Student: The target is the co-chaperonin GroES, the lid of the GroEL folding chamber. Its site includes a stretch from a run of greasy residues to some basic ones, and a second patch with arginine and histidine. The binder is a 92-residue helical minibinder.

Target sequence: MNTSGISPLEFNIIVKQDDVGEKTVGGVILPDLTRDKDKYSVTKGVIVAVSPMAFDGDIYPAEMTRPAPGARCMWARHSGHILKGEDGEDYRVLKDKDVMGLIND

Starting binder: SSELEKKLKELVDQFEALAEAFEEYSEYAEDDAEELREVAERFLSDKEKDEDDKGKAKNIARDIMQYLKVLEIILKGMMERLEQIMEVLEQM

Co-folded model of the target and the binder:
């Protein structure tokens, strides 16, 4: 369900980045922002909305499932534009081509 | 006493763990600062300013701010452990 109040246009989609976990270090509870040392890492989240024009069907085989709301995906870290939705949560506007893959977990 | 010795060791272990976390998150912030410089240089070099580069720079800055907030929490924890270490040492 798209509670962001944002409807993507053109080739855009709306994603919600995964929540950050917690860890305890030296008796202190910290946000777990641990990441791979590889500076070309990806960011993961869930697709919330897809523009009707996104993931153009002309280049997809008819049998291929297109990315849709509810799907988990990944994108290059820092891609797109972050904005606050009507529900007060942060969302990210990405172009369909910014999505590097779908995640099955 | 045996209790004070155990407490001191525990506090030192906690401080060391926090110091290691401080180094880790500082490294993440430094890596992002390098990327921010690269993106900012590209943004400034273009005759027509690219909105995607601007957005990327903002995203990097936001991430750095998150790391700095975590570092602040770690620093407070480290100071706390040092104060307690000083107190325990005074009792020994």
């Amino acid at each position: 369900m798209n509670t962001s109040g944002i409807s993507p246009l053109e080739f855009n989609i709306i994603v919600k980045q995964d929540d950050v976990g917690e860890k305890t270090v030296g008796g202190v509870i910290l946000p777990d922002l641990t990441r791979d040392k590889d500076k070309y890492s990806v960011t993961k989240g869930v697709i919330v909305a897809v523009s009707p024009m996104a993931f153009d069907g002309d280049i997809y085989p008819a049998e291929m499932t297109r990315p849709a709301p509810g799907a988990r995906c990944m994108w290059a870290r820092h891609s797109g534009h972050i904005l606050k939705g009507e529900d007060g949560e942060d969302y990210r506007v990405l172009k369909d081509k910014d999505v590097m893959g779908l995640i099955n977990d | 006493s045996s209790e004070l010795e155990k407490k001191l060791k525990e506090l030192v272990d906690q401080f060391e763990a926090l110091a290691e976390a401080f180094e880790e998150y500082s490294e993440y912030a430094e890596d992002d600062a390098e990327e921010l410089r690269e993106v900012a240089e590209r943004f400034l070099s273009d005759k027509e300013k690219d909105e995607d580069d601007k957005g990327k720079a903002k995203n990097i800055a936001r991430d750095i701010m998150q790391y700095l907030k975590v570092l602040e929490i770690i620093l407070k924890g480290m100071m706390e452990r040092l104060e307690q270490i000083m107190e325990v040492l005074e009792q020994m």

How do the two meet?

Tutor: Two binder helices lie against the target's nonpolar V25, V28, L30, P31 and L33, and its polar R35, R77 and H78. All structures here, and all verdicts on whether binding rises, falls or holds, are computed rather than measured. Each trial makes substitutions in the best binder so far, the working design.

Student: Do L18->W and Y67->A leave it binding better or worse?

Tutor: Far worse, by prediction. Binder L18 rests on the target's V25 and V28, while Y67 lies against target L33 and hydrogen-bonds to R35. The variant has no reliable pose. Tryptophan may be too bulky, or alanine too small.

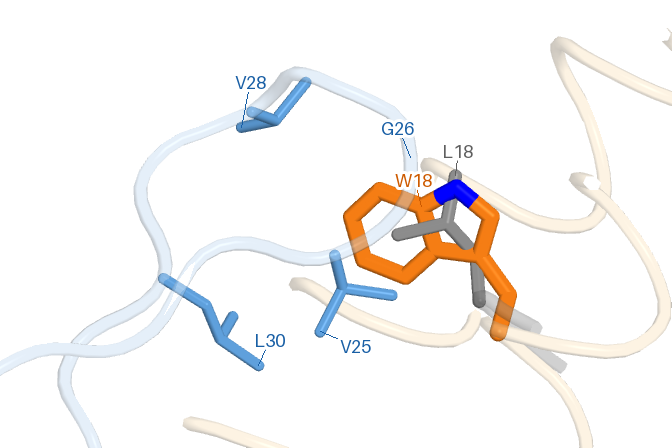
L18->W beside target V25, G26, V28 and L30, with the old side chain gray, the new one orange and the target's residues blue. The close-ups each come from a single predicted structure, whose polar contacts are dashed; only those that persist from model to model count as bonds in the text.

Student: Do L18->K and E51->L make a weaker binder?

Tutor: Yes, a much weaker one is predicted, with no dependable placement. Binder E51 only grazes target H81, so I suspect the lysine, which would bring a charge to the target's valines.

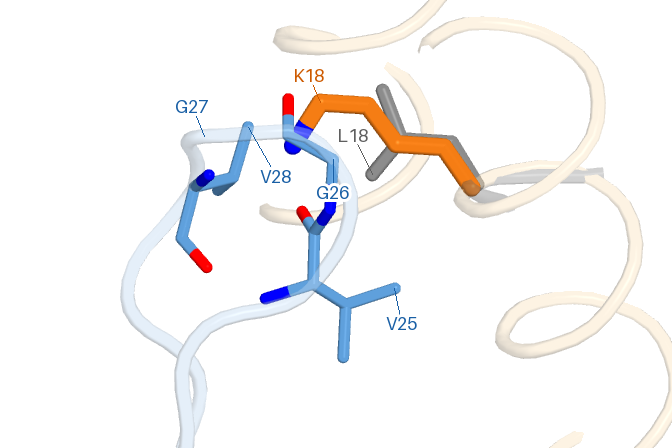
L18->K, overlaid on the earlier design's pose, near target V25, G26, G27 and V28.

Student: What do L18->M and D52->S do to the strength of the complex?

Tutor: They weaken it in the model. Methionine keeps both target valines and adds G26, but serine gives up the salt bridge to target K95. Binder Y28 also loses its backbone hydrogen bond to target R35. The nonpolar replacement seems to fit, so the cost may lie in those polar contacts.

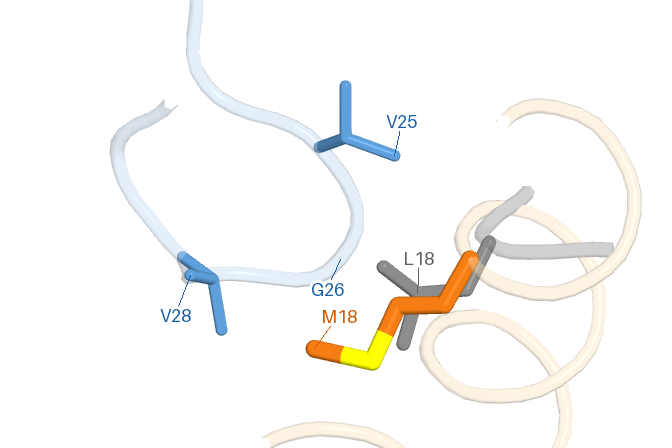
L18->M with target V25, G26 and V28.

Student: Do Y28->A and D32->W tighten or loosen the modelled complex?

Tutor: They loosen it. Binder Y28 packs against target T34 and R35 and hydrogen-bonds with R35, which alanine scarcely reaches. Binder D32 forms salt bridges with target R35 and R77. Tryptophan leans on both and on H78, but cannot offset their charge.

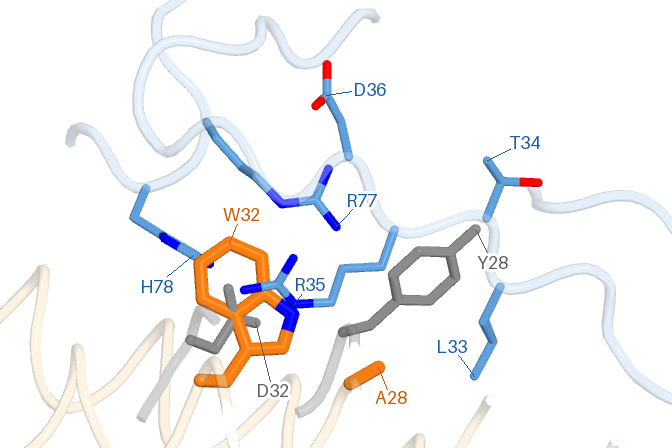
D32->W and Y28->A among target L33, T34, R35, R77 and H78.

Student: With L18->R and D32->S, is the binder stronger or weaker?

Tutor: Much weaker, as predicted, and its position is unresolved. Arginine brings charge to a greasy contact, while serine removes the acid facing the target's arginines. Either could be responsible.

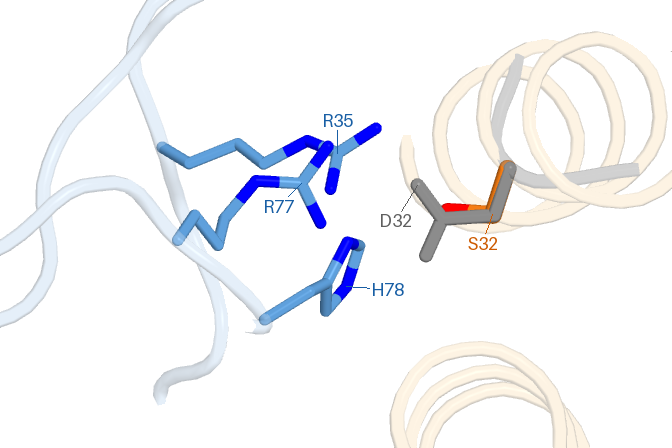
D32->S, superimposed on the earlier design's pose, near target R35, R77 and H78.

Student: Are N59->M and D63->N favourable or unfavourable?

Tutor: Strongly unfavourable in the prediction, which finds no convincing pose. Binder N59 hydrogen-bonds to the backbone of target H78 and G80, something methionine's side chain cannot replace. Binder D63 pairs with target R77 and hydrogen-bonds to H78, and asparagine drops its charge. The two effects cannot be separated.

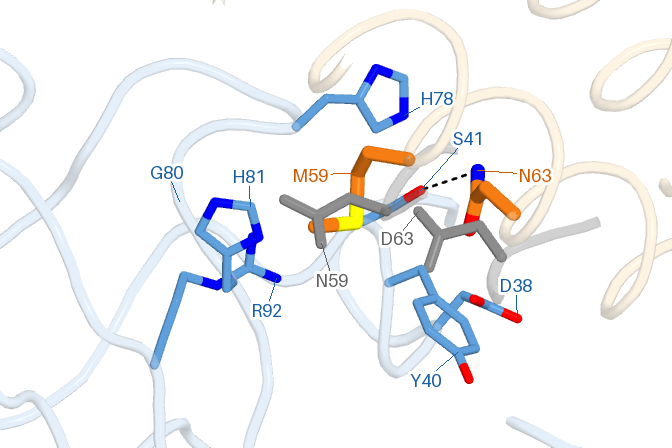
N59->M and D63->N near target Y40, H78, G80, H81 and R92.

Student: Is binding better or worse with L18->R and Q66->M?

Tutor: The prediction is far worse, again without a trustworthy pose. Binder Q66 merely brushes target L33. Both variants with arginine at 18 fare badly, as does the lysine one, which suggests the target's valines suit a nonpolar neighbour.

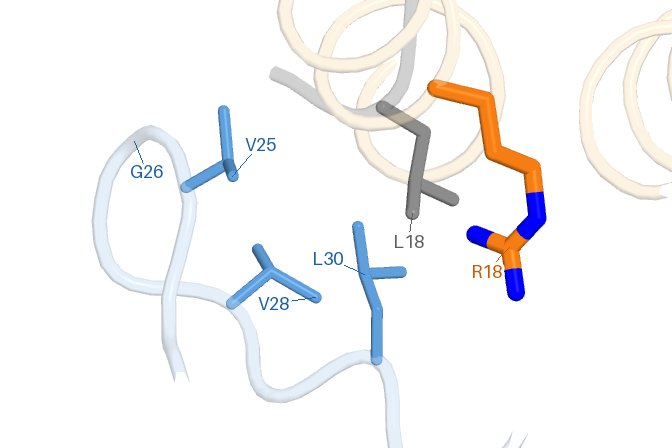
L18->R beside target V25, G26, V28 and L30.

Student: Would D32->N with Q66->V weaken the binder?

Tutor: Yes, greatly, in the model, and no clear binding arrangement emerges. Asparagine has nearly the shape of aspartate but cannot form its salt bridges to target R35 and R77. That points to charge, although valine, a poor helix former, could contribute.

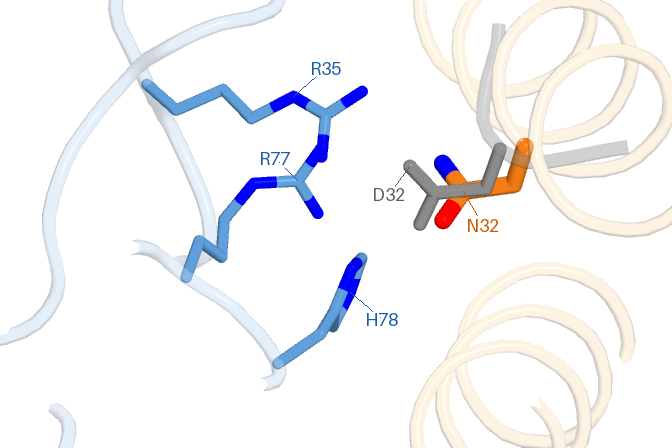
D32->N, placed on the earlier design's pose, with target R35, R77 and H78.

Student: How do Q14->M and K56->R affect the complex?

Tutor: They strengthen it in the prediction, and this becomes the working design. Methionine sits on target G26 as glutamine does, and arginine lies against target H78 as lysine does. With the same partners on both sides, the contacts do not explain the gain.

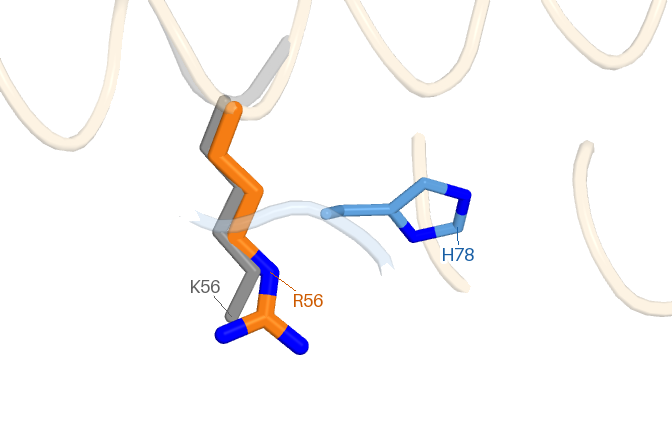
K56->R next to target H78.

Student: Do A17->T and E34->Q tighten or loosen it?

Tutor: They loosen the modelled complex. Binder position 17 just skims target V25 and G26 either way, and position 34 has no lasting contact. The interface offers little explanation, though threonine is less suited to a helix than alanine.

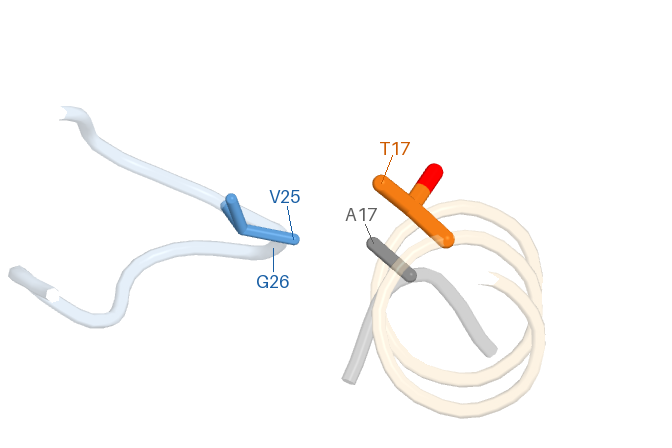
A17->T beside target V25 and G26.

Student: Do D32->R and D63->L give a stronger binder or a weaker one?

Tutor: A far weaker one is predicted. Arginine at 32 replaces the salt bridges with a positive charge close to target R77. Leucine at 63 touches target Y40 in place of the bonds to R77 and H78. The target's R77 thus loses both acids and gains a neighbour that probably repels it.

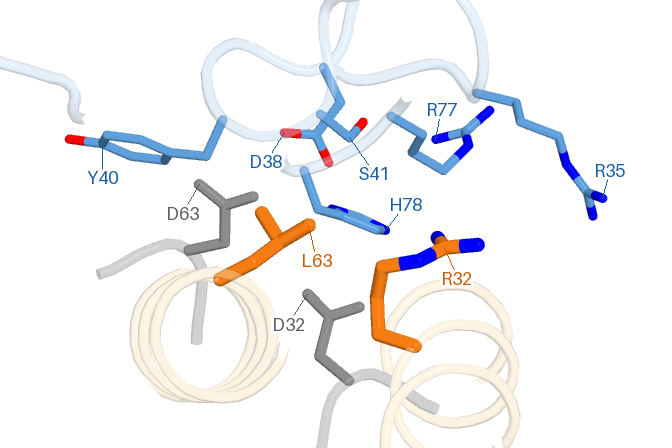
D63->L and D32->R among target R35, Y40, R77 and H78.

Student: Are D63->E and I73->Y favourable for binding?

Tutor: They are computed to be very unfavourable, and the binder finds no definite pose. Glutamate keeps the charge but may be too long for the spot by target R77 and H78. Equally, tyrosine may be too large where binder I73 rests on target L30.

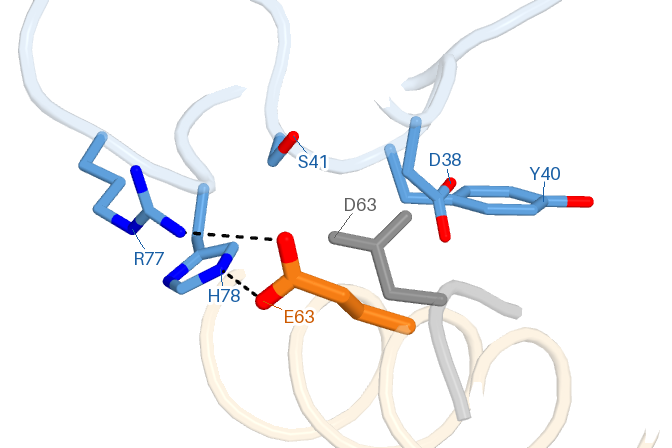
D63->E near target D38, Y40, S41, R77 and H78.

Student: Do A17->M and Y28->A leave binding better or worse?

Tutor: Worse, in the prediction. Methionine makes fuller contact with target V25 and G26, but alanine loses the packing on target T34 and R35 and the hydrogen bond to R35's backbone. Both variants lacking this tyrosine fall behind, so it probably matters.

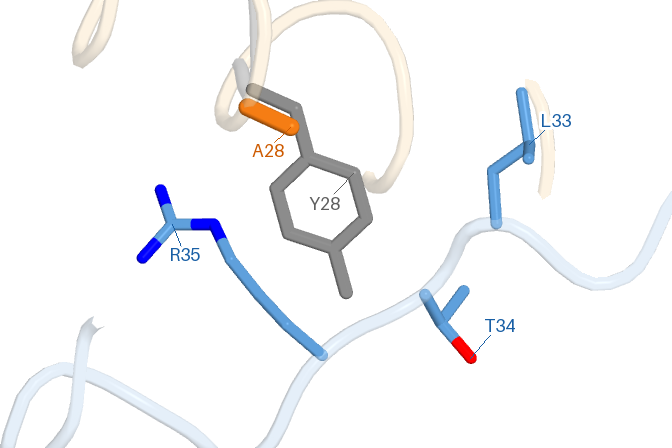
Y28->A beside target L33, T34 and R35.

Student: Is the binder weaker with D32->M and Y67->F?

Tutor: Yes, much weaker in the model. Methionine touches target H78 in place of the salt bridges, while phenylalanine keeps target L33 and adds T34. Binder Y28 also stops packing on target R35, and binder D31 loses a salt bridge to it. The missing acid at 32 is the likelier cause.

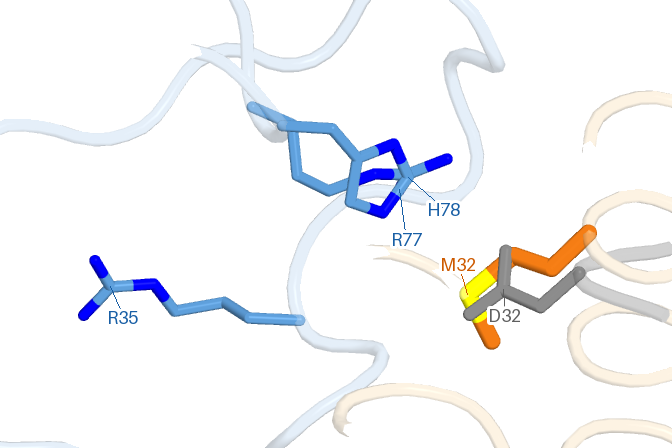
D32->M with target R35, R77 and H78.

Student: What do Y67->E and V70->A do to the complex?

Tutor: They are predicted to strengthen it, and both enter the working design. Here binder Y67 only packs against target L33. Glutamate keeps that contact and adds a salt bridge to target R35, while binder D31 loses its own. Alanine at 70 retains target P31 but lets go of L33. An acid well placed by R35 is a plausible reason, though the smaller residue at 70 may help too.

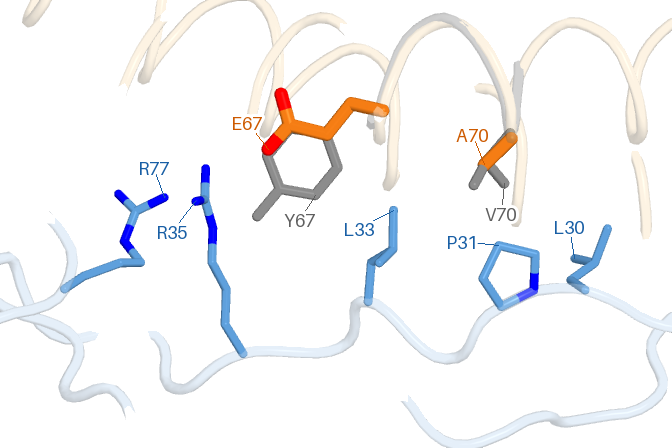
Y67->E and V70->A among target L30, P31, L33, R35 and R77.

Student: Do Y28->F and E67->R tighten or loosen the complex?

Tutor: They loosen it severely in the model, leaving no credible pose. Phenylalanine keeps the ring but lacks the hydroxyl that can bond to the backbone of target R35. Arginine would turn the salt bridge with that same residue into repulsion. Both could hurt.

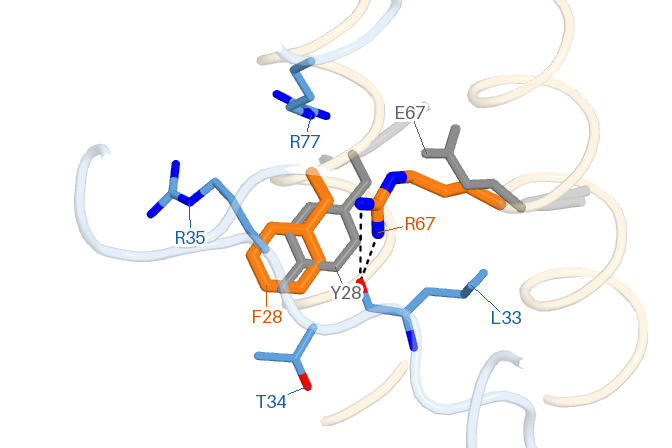
Y28->F and E67->R near target L33, T34, R35 and R77.

Student: Stronger or weaker with R56->E and Q66->K?

Tutor: Neither; predicted binding is about equal, so the working design stays. Glutamate lies against target H78 just as arginine does, and lysine only grazes target L33, where glutamine now packs. Charge seems to matter little at 56, unless the substitutions cancel.

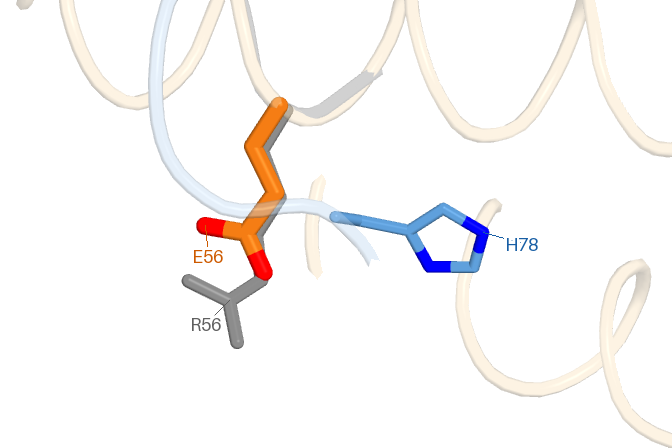
R56->E next to target H78.

Student: Are A19->V and S26->A favourable or unfavourable?

Tutor: They look neutral in the prediction, and neither is kept. These binder positions have no persistent contact with the target before or after, which fits the result. Binder Y28 loses its backbone hydrogen bond to target R35 without evident cost.

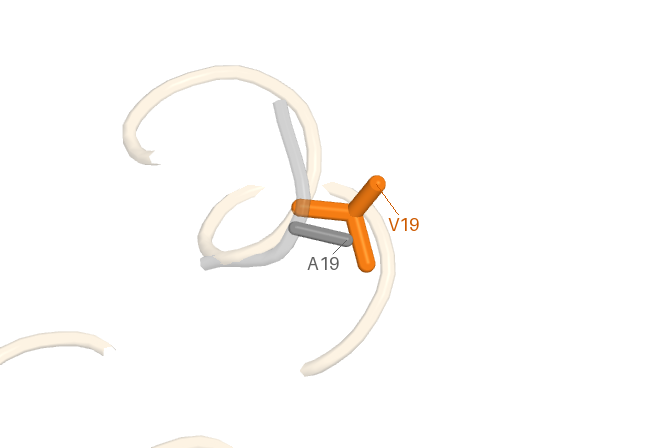
A19->V, with no target residue close enough to be drawn.

Student: Do R56->Q and D63->S leave binding better or worse?

Tutor: Better, by prediction, and both are carried forward. Glutamine stays against target H78. Serine gives up the salt bridge to target R77, but keeps the hydrogen bond to H78 and now packs on it too. Binder D52 gains a hydrogen bond to target H81. So the charge at 63 is dispensable here. A small polar residue may simply fit better, though the credit could belong to 56.

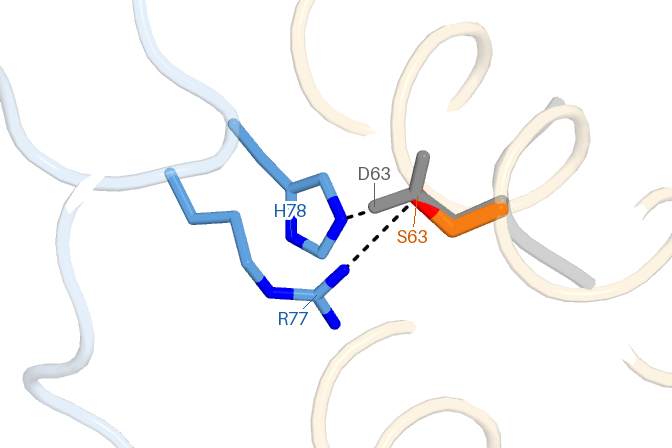
D63->S beside target R77 and H78.

Student: Which design comes out best overall?

Tutor: That one, which differs from the start by Q14->M, K56->Q, D63->S, Y67->E and V70->A. It is predicted to bind far better than the starting binder, with a confidently modelled interface.

Final binder: SSELEKKLKELVDMFEALAEAFEEYSEYAEDDAEELREVAERFLSDKEKDEDDKGQAKNIARSIMQELKALEIILKGMMERLEQIMEVLEQM

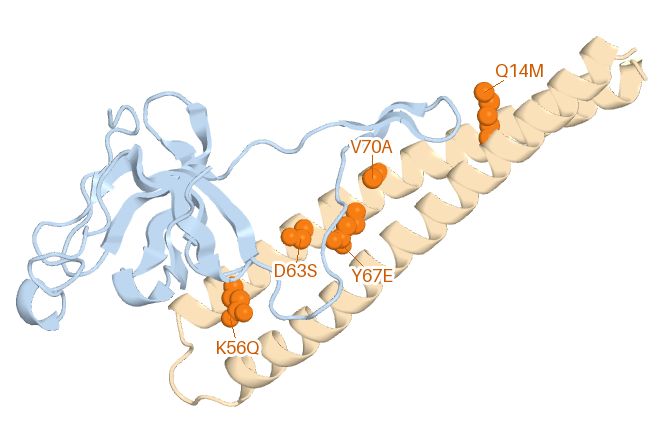
The whole final complex, with the target pale blue, the binder pale orange and the side chains that differ from the start as orange spheres.

Student: What does this target want from a binder?

Tutor: The substitutions come in pairs, so each lesson is an inference. Along the target's greasy stretch, the predictions favor moderate nonpolar side chains: binder L18 on V25 and V28, M14 on G26, I73 and I74 on L30, and A70 on P31. Designs with lysine, arginine or tryptophan at 18, or tyrosine at 73, fare badly.

Around the target's R35 and R77, they favor acids, above all binder D32, whose every replacement comes with weaker predicted binding, and also E67. Avoid positive charge at either position. Keep binder Y28, which offers both a ring and a hydrogen bond to target R35.

At target H78, they favor compact polar residues: binder N59 bonding to the backbone, and serine or aspartate at 63 rather than something longer or greasy. Binder position 56 accepts varied charges. Extra nonpolar contact generally does not make up for losing the polar anchors at binder positions 28 and 32.